# Minibinder design against prefoldin subunit 3

The target was prefoldin subunit 3 from Arthropoda.

Target sequence: MSSEPVINSVGIPTAEFLQDVDAFMQKPENNSATEVIKRLDELYMKYKFMEQNLHLKKSKLLQQYPDIEKNLEILKTLKDKHTKNEEMDANYQLDYHLYTRAIVPPTDKVSLWLGANVMLEYSIQEAEELLNKNLIQAERSLKQIELDMDFLKDQITTTEVNMARVYNWDVRKRTVEQASKDQTKDEQKILE

Starting minibinder: GIMTREELKKLIKEVVFALKYRGRDDKEVFKLAMSFFKKKKNYDLTDKELKELIKEVIKEYNQ

Predicted starting complex, target first:
């Protein structure tokens, strides 16, 4: 699943607190409390979906980050071995639980798996530059995810409060309308 | 305009109710309510006074 766009505080729909619920409900588009609450609940679910996607993206980045660091460490070792014209011992996995020793000759090239069934050969320097760029990008993404998650928490809270305020407005409206109907019904009874 | 302490407490009760209704525990409710009201800044309480008022409302809700 591709990551959702990172939503910043400027680009995300802002949930506005309903200070004057009466004025809000008098607007033509808001003539039904049931419909307003449904729209707010849909917005709430949107925010929760965005939050869940950010959690998944964060989890994936946190799993990938150590692998990038390990690759950079190995590249540093290979670079040093190449400079010294020395071999490197490695354990090669032949099958589950079965390894053999392998000798890696001094080398100035590595192959990187780029995804989508693509593997390309790079110089050690090119590989280091790419992986450092990826590391920096992962760090930037993690910082932005934390900011977006904090922003989403505020929007979720505001939306929850707005739903409660519209609900309470509707309960109060129904109470007033019922009292008016009971008075009218009693007046009609008397006249009969 | 600037909310009186009584108006602020009434709004805090509404916020606490909404958050508790959604199933949040007291710690989360306190954290979210503090964030919500600190951004509004339309009251004459210090952060310490706001903190105490929110704690008072949460305690009253649980009774």
């Amino acid at each position: 699943m591709s990551s959702e766009p990172v939503i910043n505080s400027v680009g995300i729909p802002t949930a506005e607190f309903l200070q004057d619920v009466d004025a809000f409900m008098q607007k033509p588009e808001n003539n039904s409390a049931t419909e307003v609450i449904k729209r707010l609940d849909e917005l709430y679910m949107k925010y929760k979906f965005m939050e869940q996607n950010l959690h998944l993206k964060k989890s994936k980045l946190l799993q990938q980050y150590p692998d990038i660091e390990k690759n950079l460490e190995i590249l540093k070792t290979l670079k040093d071995k190449h400079t010294k014209n020395e071999e490197m011992d490695a354990n090669y996995q032949l099958d589950y639980h079965l390894y053999t020793r392998a000798i890696v000759p001094p080398t100035d090239k590595v192959s990187l798996w780029l995804g989508a069934n693509v593997m390309l050969e790079y110089s050690i320097q090119e590989a280091e530059e790419l992986l450092n760029k990826n590391l920096i990008q992962a760090e930037r993404s993690l910082k932005q995810i934390e900011l977006d998650m904090d922003f989403l928490k505020d929007q979720i809270t505001t939306t929850e409060v707005n739903m409660a305020r519209v609900y309470n407005w509707d309960v109060r409206k129904r109470t007033v309308e019922q009292a008016s109907k009971d008075q009218t019904k009693d007046e009609q009874k008397i006249l009969e | 305009g600037i909310m009186t302490r009584e108006e602020l407490k009434k709004l805090i009760k509404e916020v606490v109710f909404a958050l508790k209704y959604r199933g949040r525990d007291d710690k989360e409710v306190f954290k979210l309510a503090m964030s919500f009201f600190k951004k509004k800044k339309n009251y004459d309480l210090t952060d310490k006074e706001l903190k105490e008022l929110i704690k008072e409302v949460i305690k009253e809700y649980n009774q």

All structures and binding outcomes described here were computed, not measured.

1. Changing binder Lys39 to Asn, in helix 2, left predicted binding essentially unchanged. The lysine had lain against target Asp154 and formed a salt bridge with it, and the asparagine held the same partner by a hydrogen bond. Elsewhere, binder Arg22 gained a salt bridge to target Asp41, while binder Arg24 approached the similarly charged target Lys48. A neutral polar group seemed adequate here, but the starting design remained the current lead.

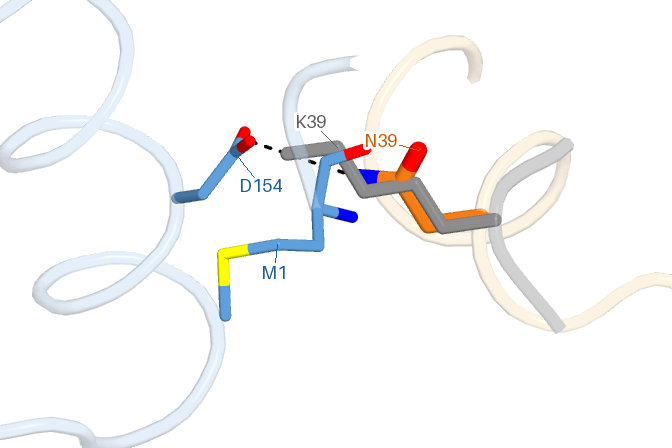
Lys39 to Asn, with the old side chain in gray, the new one in orange, and target Met1 and Asp154 in blue. The close-ups each come from a single predicted structure, whose polar contacts are dashed; the text counts only contacts that most of the models share.

2. The mutant combining Glu14 to Gln in helix 1 with Leu32 to Asn in helix 2 scored below the current lead. Glu14 had formed a salt bridge with target Arg165, whereas Leu32 had only grazed target Thr157. The mutant could not be placed reliably on the target. Losing the charge pair may have mattered, but neither edit was tested alone.

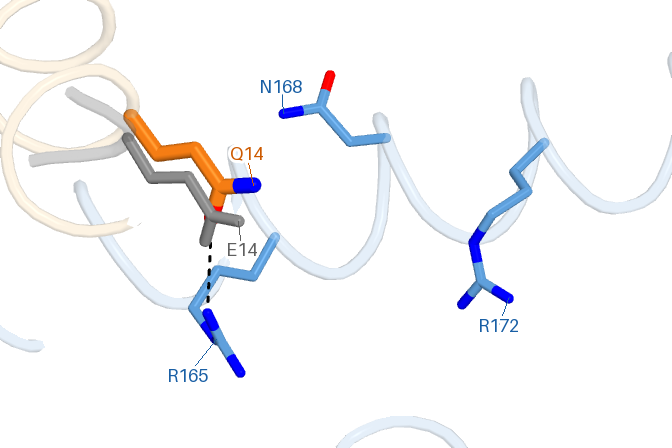
Glu14 to Gln, with target Arg165, Asn168 and Arg172.

3. With Lys39 to Phe, predicted affinity decreased. No dependable bound structure emerged to show what replaced the salt bridge to target Asp154. Since asparagine had been tolerated, the likely problem was a bulky nonpolar ring that offered the carboxylate neither a charge nor a hydrogen bond.

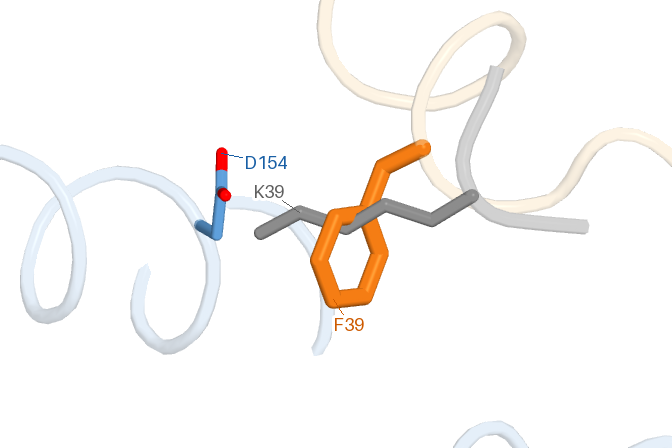
Lys39 to Phe, with target Asp154.

4. Ala18 to Val, in helix 1, came out about level with the current lead and was not kept. Alanine had rested on target Val161, while valine leaned on target Glu160, and binder Leu19 lost its contact with target Thr157. The extra bulk apparently rearranged the packing without adding to it.

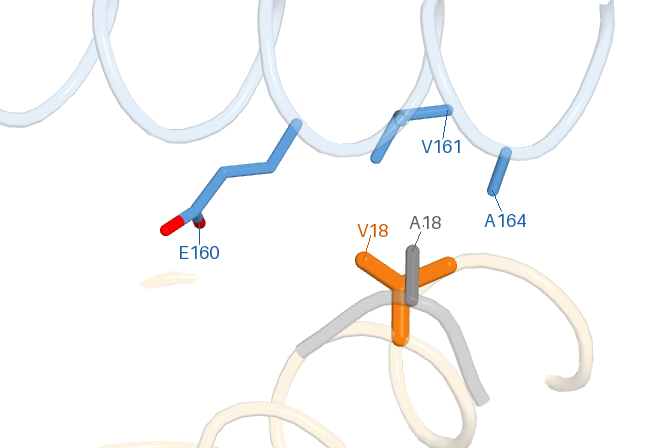
Ala18 to Val, with target Glu160, Val161 and Ala164.

5. Leu11 to Ile, also in helix 1, reduced predicted binding. Leucine had sat against the ring of Phe17 in a target loop, and the mutant's binding position was uncertain. The two side chains are equal in size, so isoleucine's branch next to the backbone may have suited the contact or the helix less well.

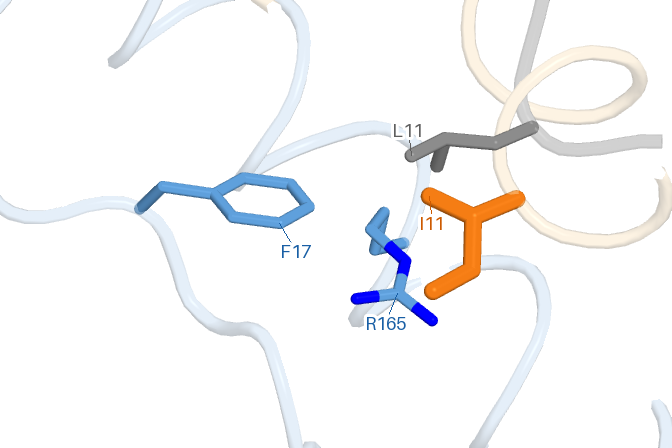
Leu11 to Ile, with target Phe17 and Arg165.

6. The Phe36 to Tyr mutant came out behind in the prediction. From helix 2, the phenylalanine had nestled among target Phe17, Thr157 and Thr158. A hydroxyl at the ring's tip may have been crowded or buried without a partner, although there was no trustworthy complex in which to check this.

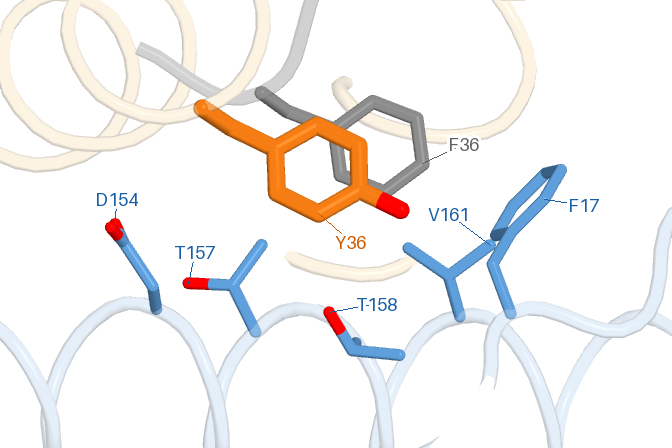
Phe36 to Tyr, with target Phe17, Asp154, Thr157, Thr158 and Val161.

7. Lys40 to Arg, in helix 2, improved predicted binding, and this mutant became the current lead. Lysine had lain against target Phe17, whereas arginine made a hydrogen bond to target Thr158. With the charge conserved, the gain probably came from the reach and hydrogen-bonding geometry of the guanidinium group.

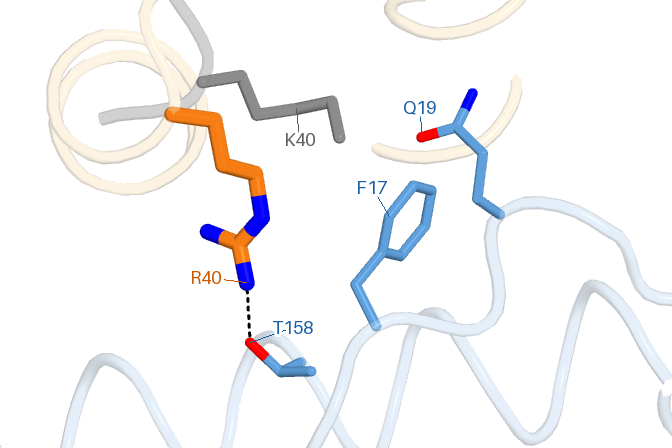
Lys40 to Arg, with target Phe17, Gln19 and Thr158.

8. Ala18 to Ile scored far below the current lead. Alanine's methyl group had met target Val161, and with isoleucine no convincing bound arrangement was found. Taken with the valine result, this suggested a tight space that could accommodate only a little extra bulk.

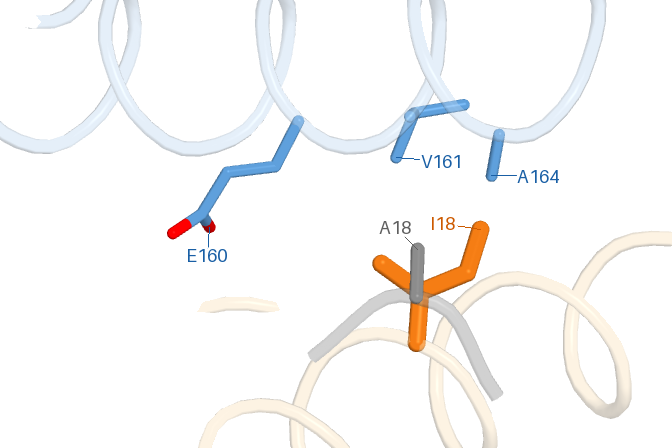
Ala18 to Ile, with target Glu160, Val161 and Ala164.

9. Tyr21 to Val together with Ser35 to His came out ahead in the prediction, and both edits joined Arg40 in the current lead. Position 21, in helix 1, made no consistent target contact in either form. In helix 2, Ser35 had hydrogen-bonded to target Asp154, while histidine bonded to target Asp150 and lay across Asp150, Lys153 and Asp154. The binder's own Phe17 also settled on target Ala164, and binder Leu32 on target Lys153. Against that, binder Lys39 lost its salt bridge to Asp154, and binder Arg24 came near the positive charge of target Lys48. Histidine's broader footprint was a plausible cause of the gain, but the edits were not separated.

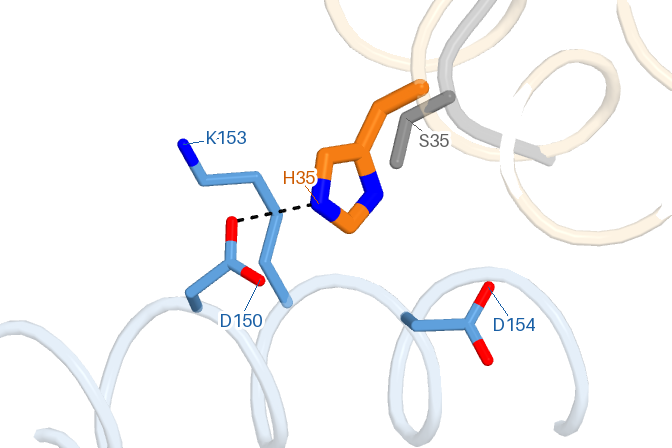
Ser35 to His, with target Asp150, Lys153 and Asp154.

10. On changing Arg22 to Leu, in helix 1, predicted affinity decreased sharply. Arginine had stretched along target Tyr44 and Glu160, pairing its charge with the glutamate. Leucine kept only the packing against Glu160, and binder Phe17 came away from target Ala164. This acidic patch appeared to need length and positive charge, and leucine supplied neither.

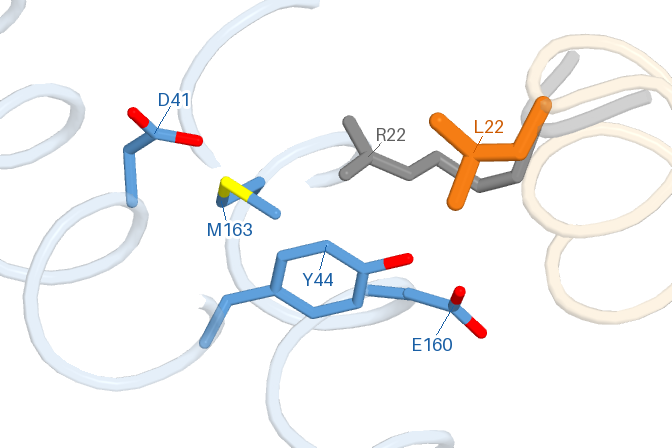
Arg22 to Leu, with target Asp41, Tyr44, Glu160 and Met163.

11. With Phe36 to Trp, predicted affinity increased, and the edit was carried into the current lead. Tryptophan preserved the packing against target Phe17 and Thr157 and turned the contact with target Thr158 into a hydrogen bond. The indole offers a broad nonpolar face with an NH on its edge, which was presumably better placed than tyrosine's hydroxyl had been.

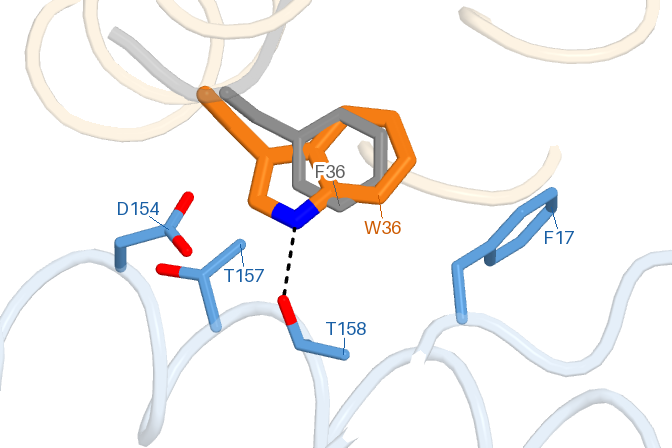
Phe36 to Trp, with target Phe17, Asp154, Thr157 and Thr158.

12. The mutant carrying His35 to Ser and Trp36 to Phe fell far behind in the prediction. Serine had only a hydrogen bond to target Asp154 in place of histidine's wider contacts. Phenylalanine touched target Phe17, Thr157, Thr158 and Val161 but could not hydrogen-bond to Thr158. Binder Lys39 switched its salt bridge from target Asp150 to Asp154, and binder Arg22 lost its bridge to target Asp41. Target Lys153 lost contact with binder Leu32 and gained a positive neighbor in binder Lys31. Because Val21 and Arg40 were still present, the result supported the value of His35 and Trp36 as a pair.

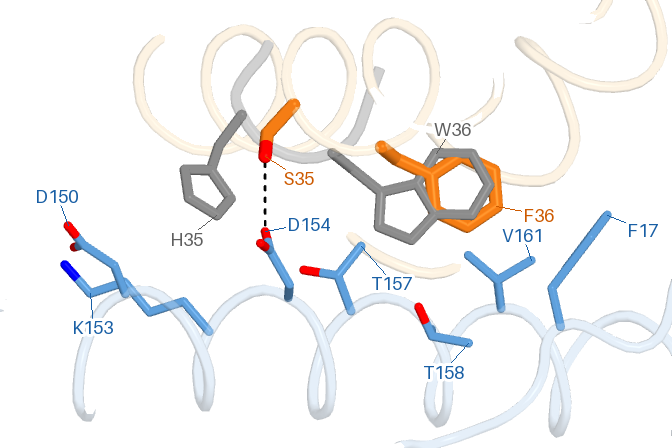
His35 to Ser and Trp36 to Phe, with target residues including Phe17, Asp150, Asp154 and Thr158.

13. Pairing Arg22 to Tyr with Trp36 to His greatly reduced predicted binding. Tyrosine covered target Tyr44, Glu160 and Met163 but gave up arginine's salt bridge to target Asp41. Histidine stayed against target Phe17 and Thr157 without the hydrogen bond to Thr158, and binder Lys39 lost its bridge to target Asp150. Ring packing apparently did not make up for the missing polar interactions, though either edit could have dominated.

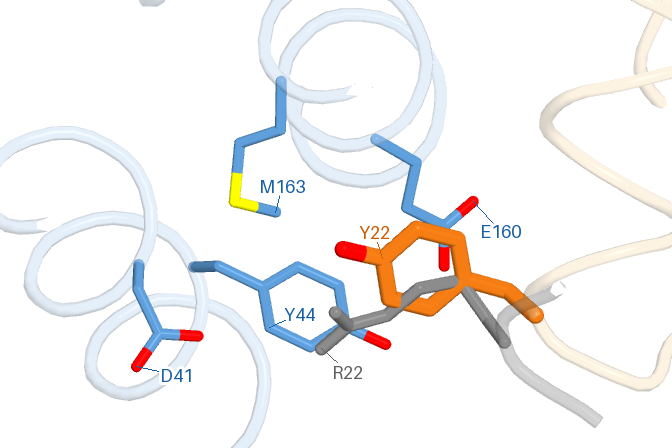
Arg22 to Tyr, with target Asp41, Tyr44, Glu160 and Met163.

14. Glu14 to Trp with Arg24 to Lys made no appreciable difference to predicted binding, so the current lead stood. Tryptophan exchanged the salt bridge to target Arg165 for packing across target Ala164, Arg165 and Asn168. In the binder's loop, Lys24 kept the bridge to target Glu160 and avoided target Lys48, while binder Arg22 lost its bridge to target Asp41. The gains and losses may have cancelled.

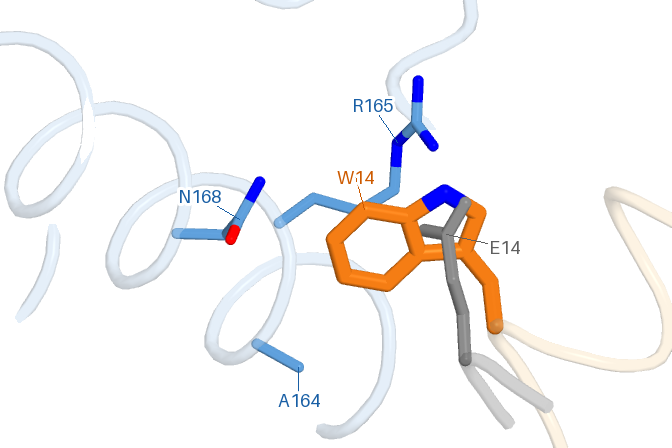
Glu14 to Trp, with target Ala164, Arg165 and Asn168.

15. Val15 to Trp and Arg22 to Asn, both in helix 1, together scored far below the current lead. Tryptophan extended valine's contact with target Val161 to target Phe17 and Thr157, while binder Trp36 lost its hold on Thr157, perhaps through crowding. Asparagine retained target Glu160 but no longer reached Asp41 or Tyr44. Binder His35 stopped packing against target Asp150 and Asp154. New polar contacts from binder His35 and Lys39 to Asp154, and packing of binder Leu19 against Glu160, evidently did not compensate. The loss could not be assigned to either edit alone.

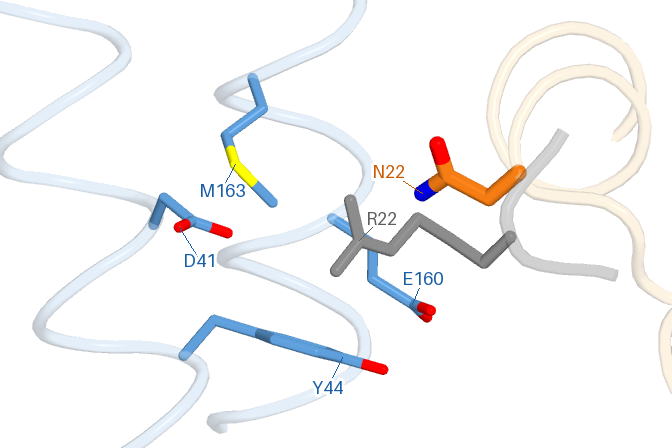
Arg22 to Asn, with target Asp41, Tyr44, Glu160 and Met163.

16. Trp36 to Asn caused a large decrease in predicted affinity. Tryptophan had engaged target Phe17, Thr157 and Thr158, and without it the binder had no well-defined placement. Asparagine can also donate a hydrogen bond, but it probably lacked the reach and nonpolar surface for this site.

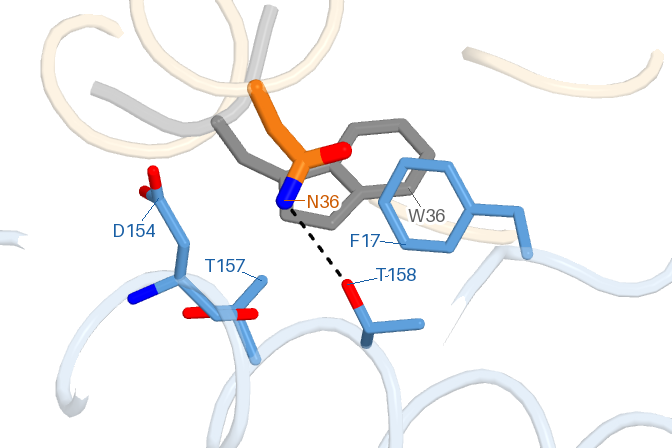
Trp36 to Asn, with target Phe17, Asp154, Thr157 and Thr158.

The best design was mutant 11, which carried Tyr21 to Val, Ser35 to His, Phe36 to Trp and Lys40 to Arg. It came out far ahead of the starting design in the prediction, and its interface was modelled with confidence.

Final minibinder: GIMTREELKKLIKEVVFALKVRGRDDKEVFKLAMHWFKKRKNYDLTDKELKELIKEVIKEYNQ

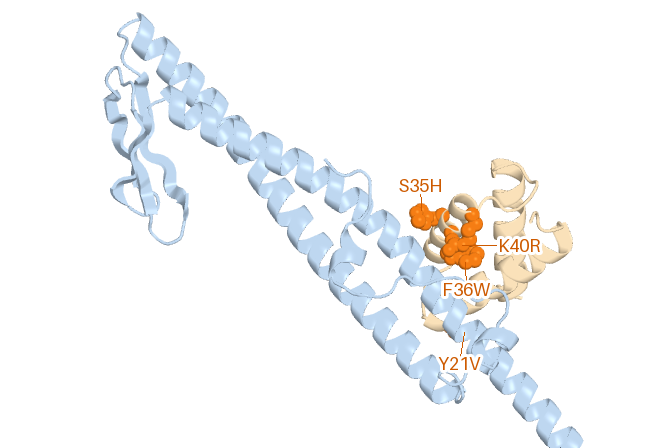
The whole final complex, with the target in pale blue, the binder in pale orange, and side chains that differ from the start as orange spheres.

Overall, the predictions favored a closely fitted nonpolar center over target Phe17, Thr157 and Val161, supplied by binder Leu11, Val15, Ala18, Leu19 and Trp36. Position 36 did best with tryptophan, which combined a large ring with a hydrogen bond to target Thr158. Position 18 favored a small side chain, and position 11 leucine over isoleucine.

Around that center, the predictions favored basic and polar partners for a largely acidic surface. Binder Arg22 spanned target Asp41, Tyr44 and Glu160, and binder Arg40 reached target Asp154 and Thr158. Binder His35, introduced alongside Val21, covered target Asp150, Lys153 and Asp154, while position 39 accepted lysine or asparagine. The edits to avoid, by these predictions, were isoleucine at 11 or 18, phenylalanine at 39, tyrosine or asparagine at 36, and replacing Arg22 with an uncharged residue, though only leucine was tested there on its own.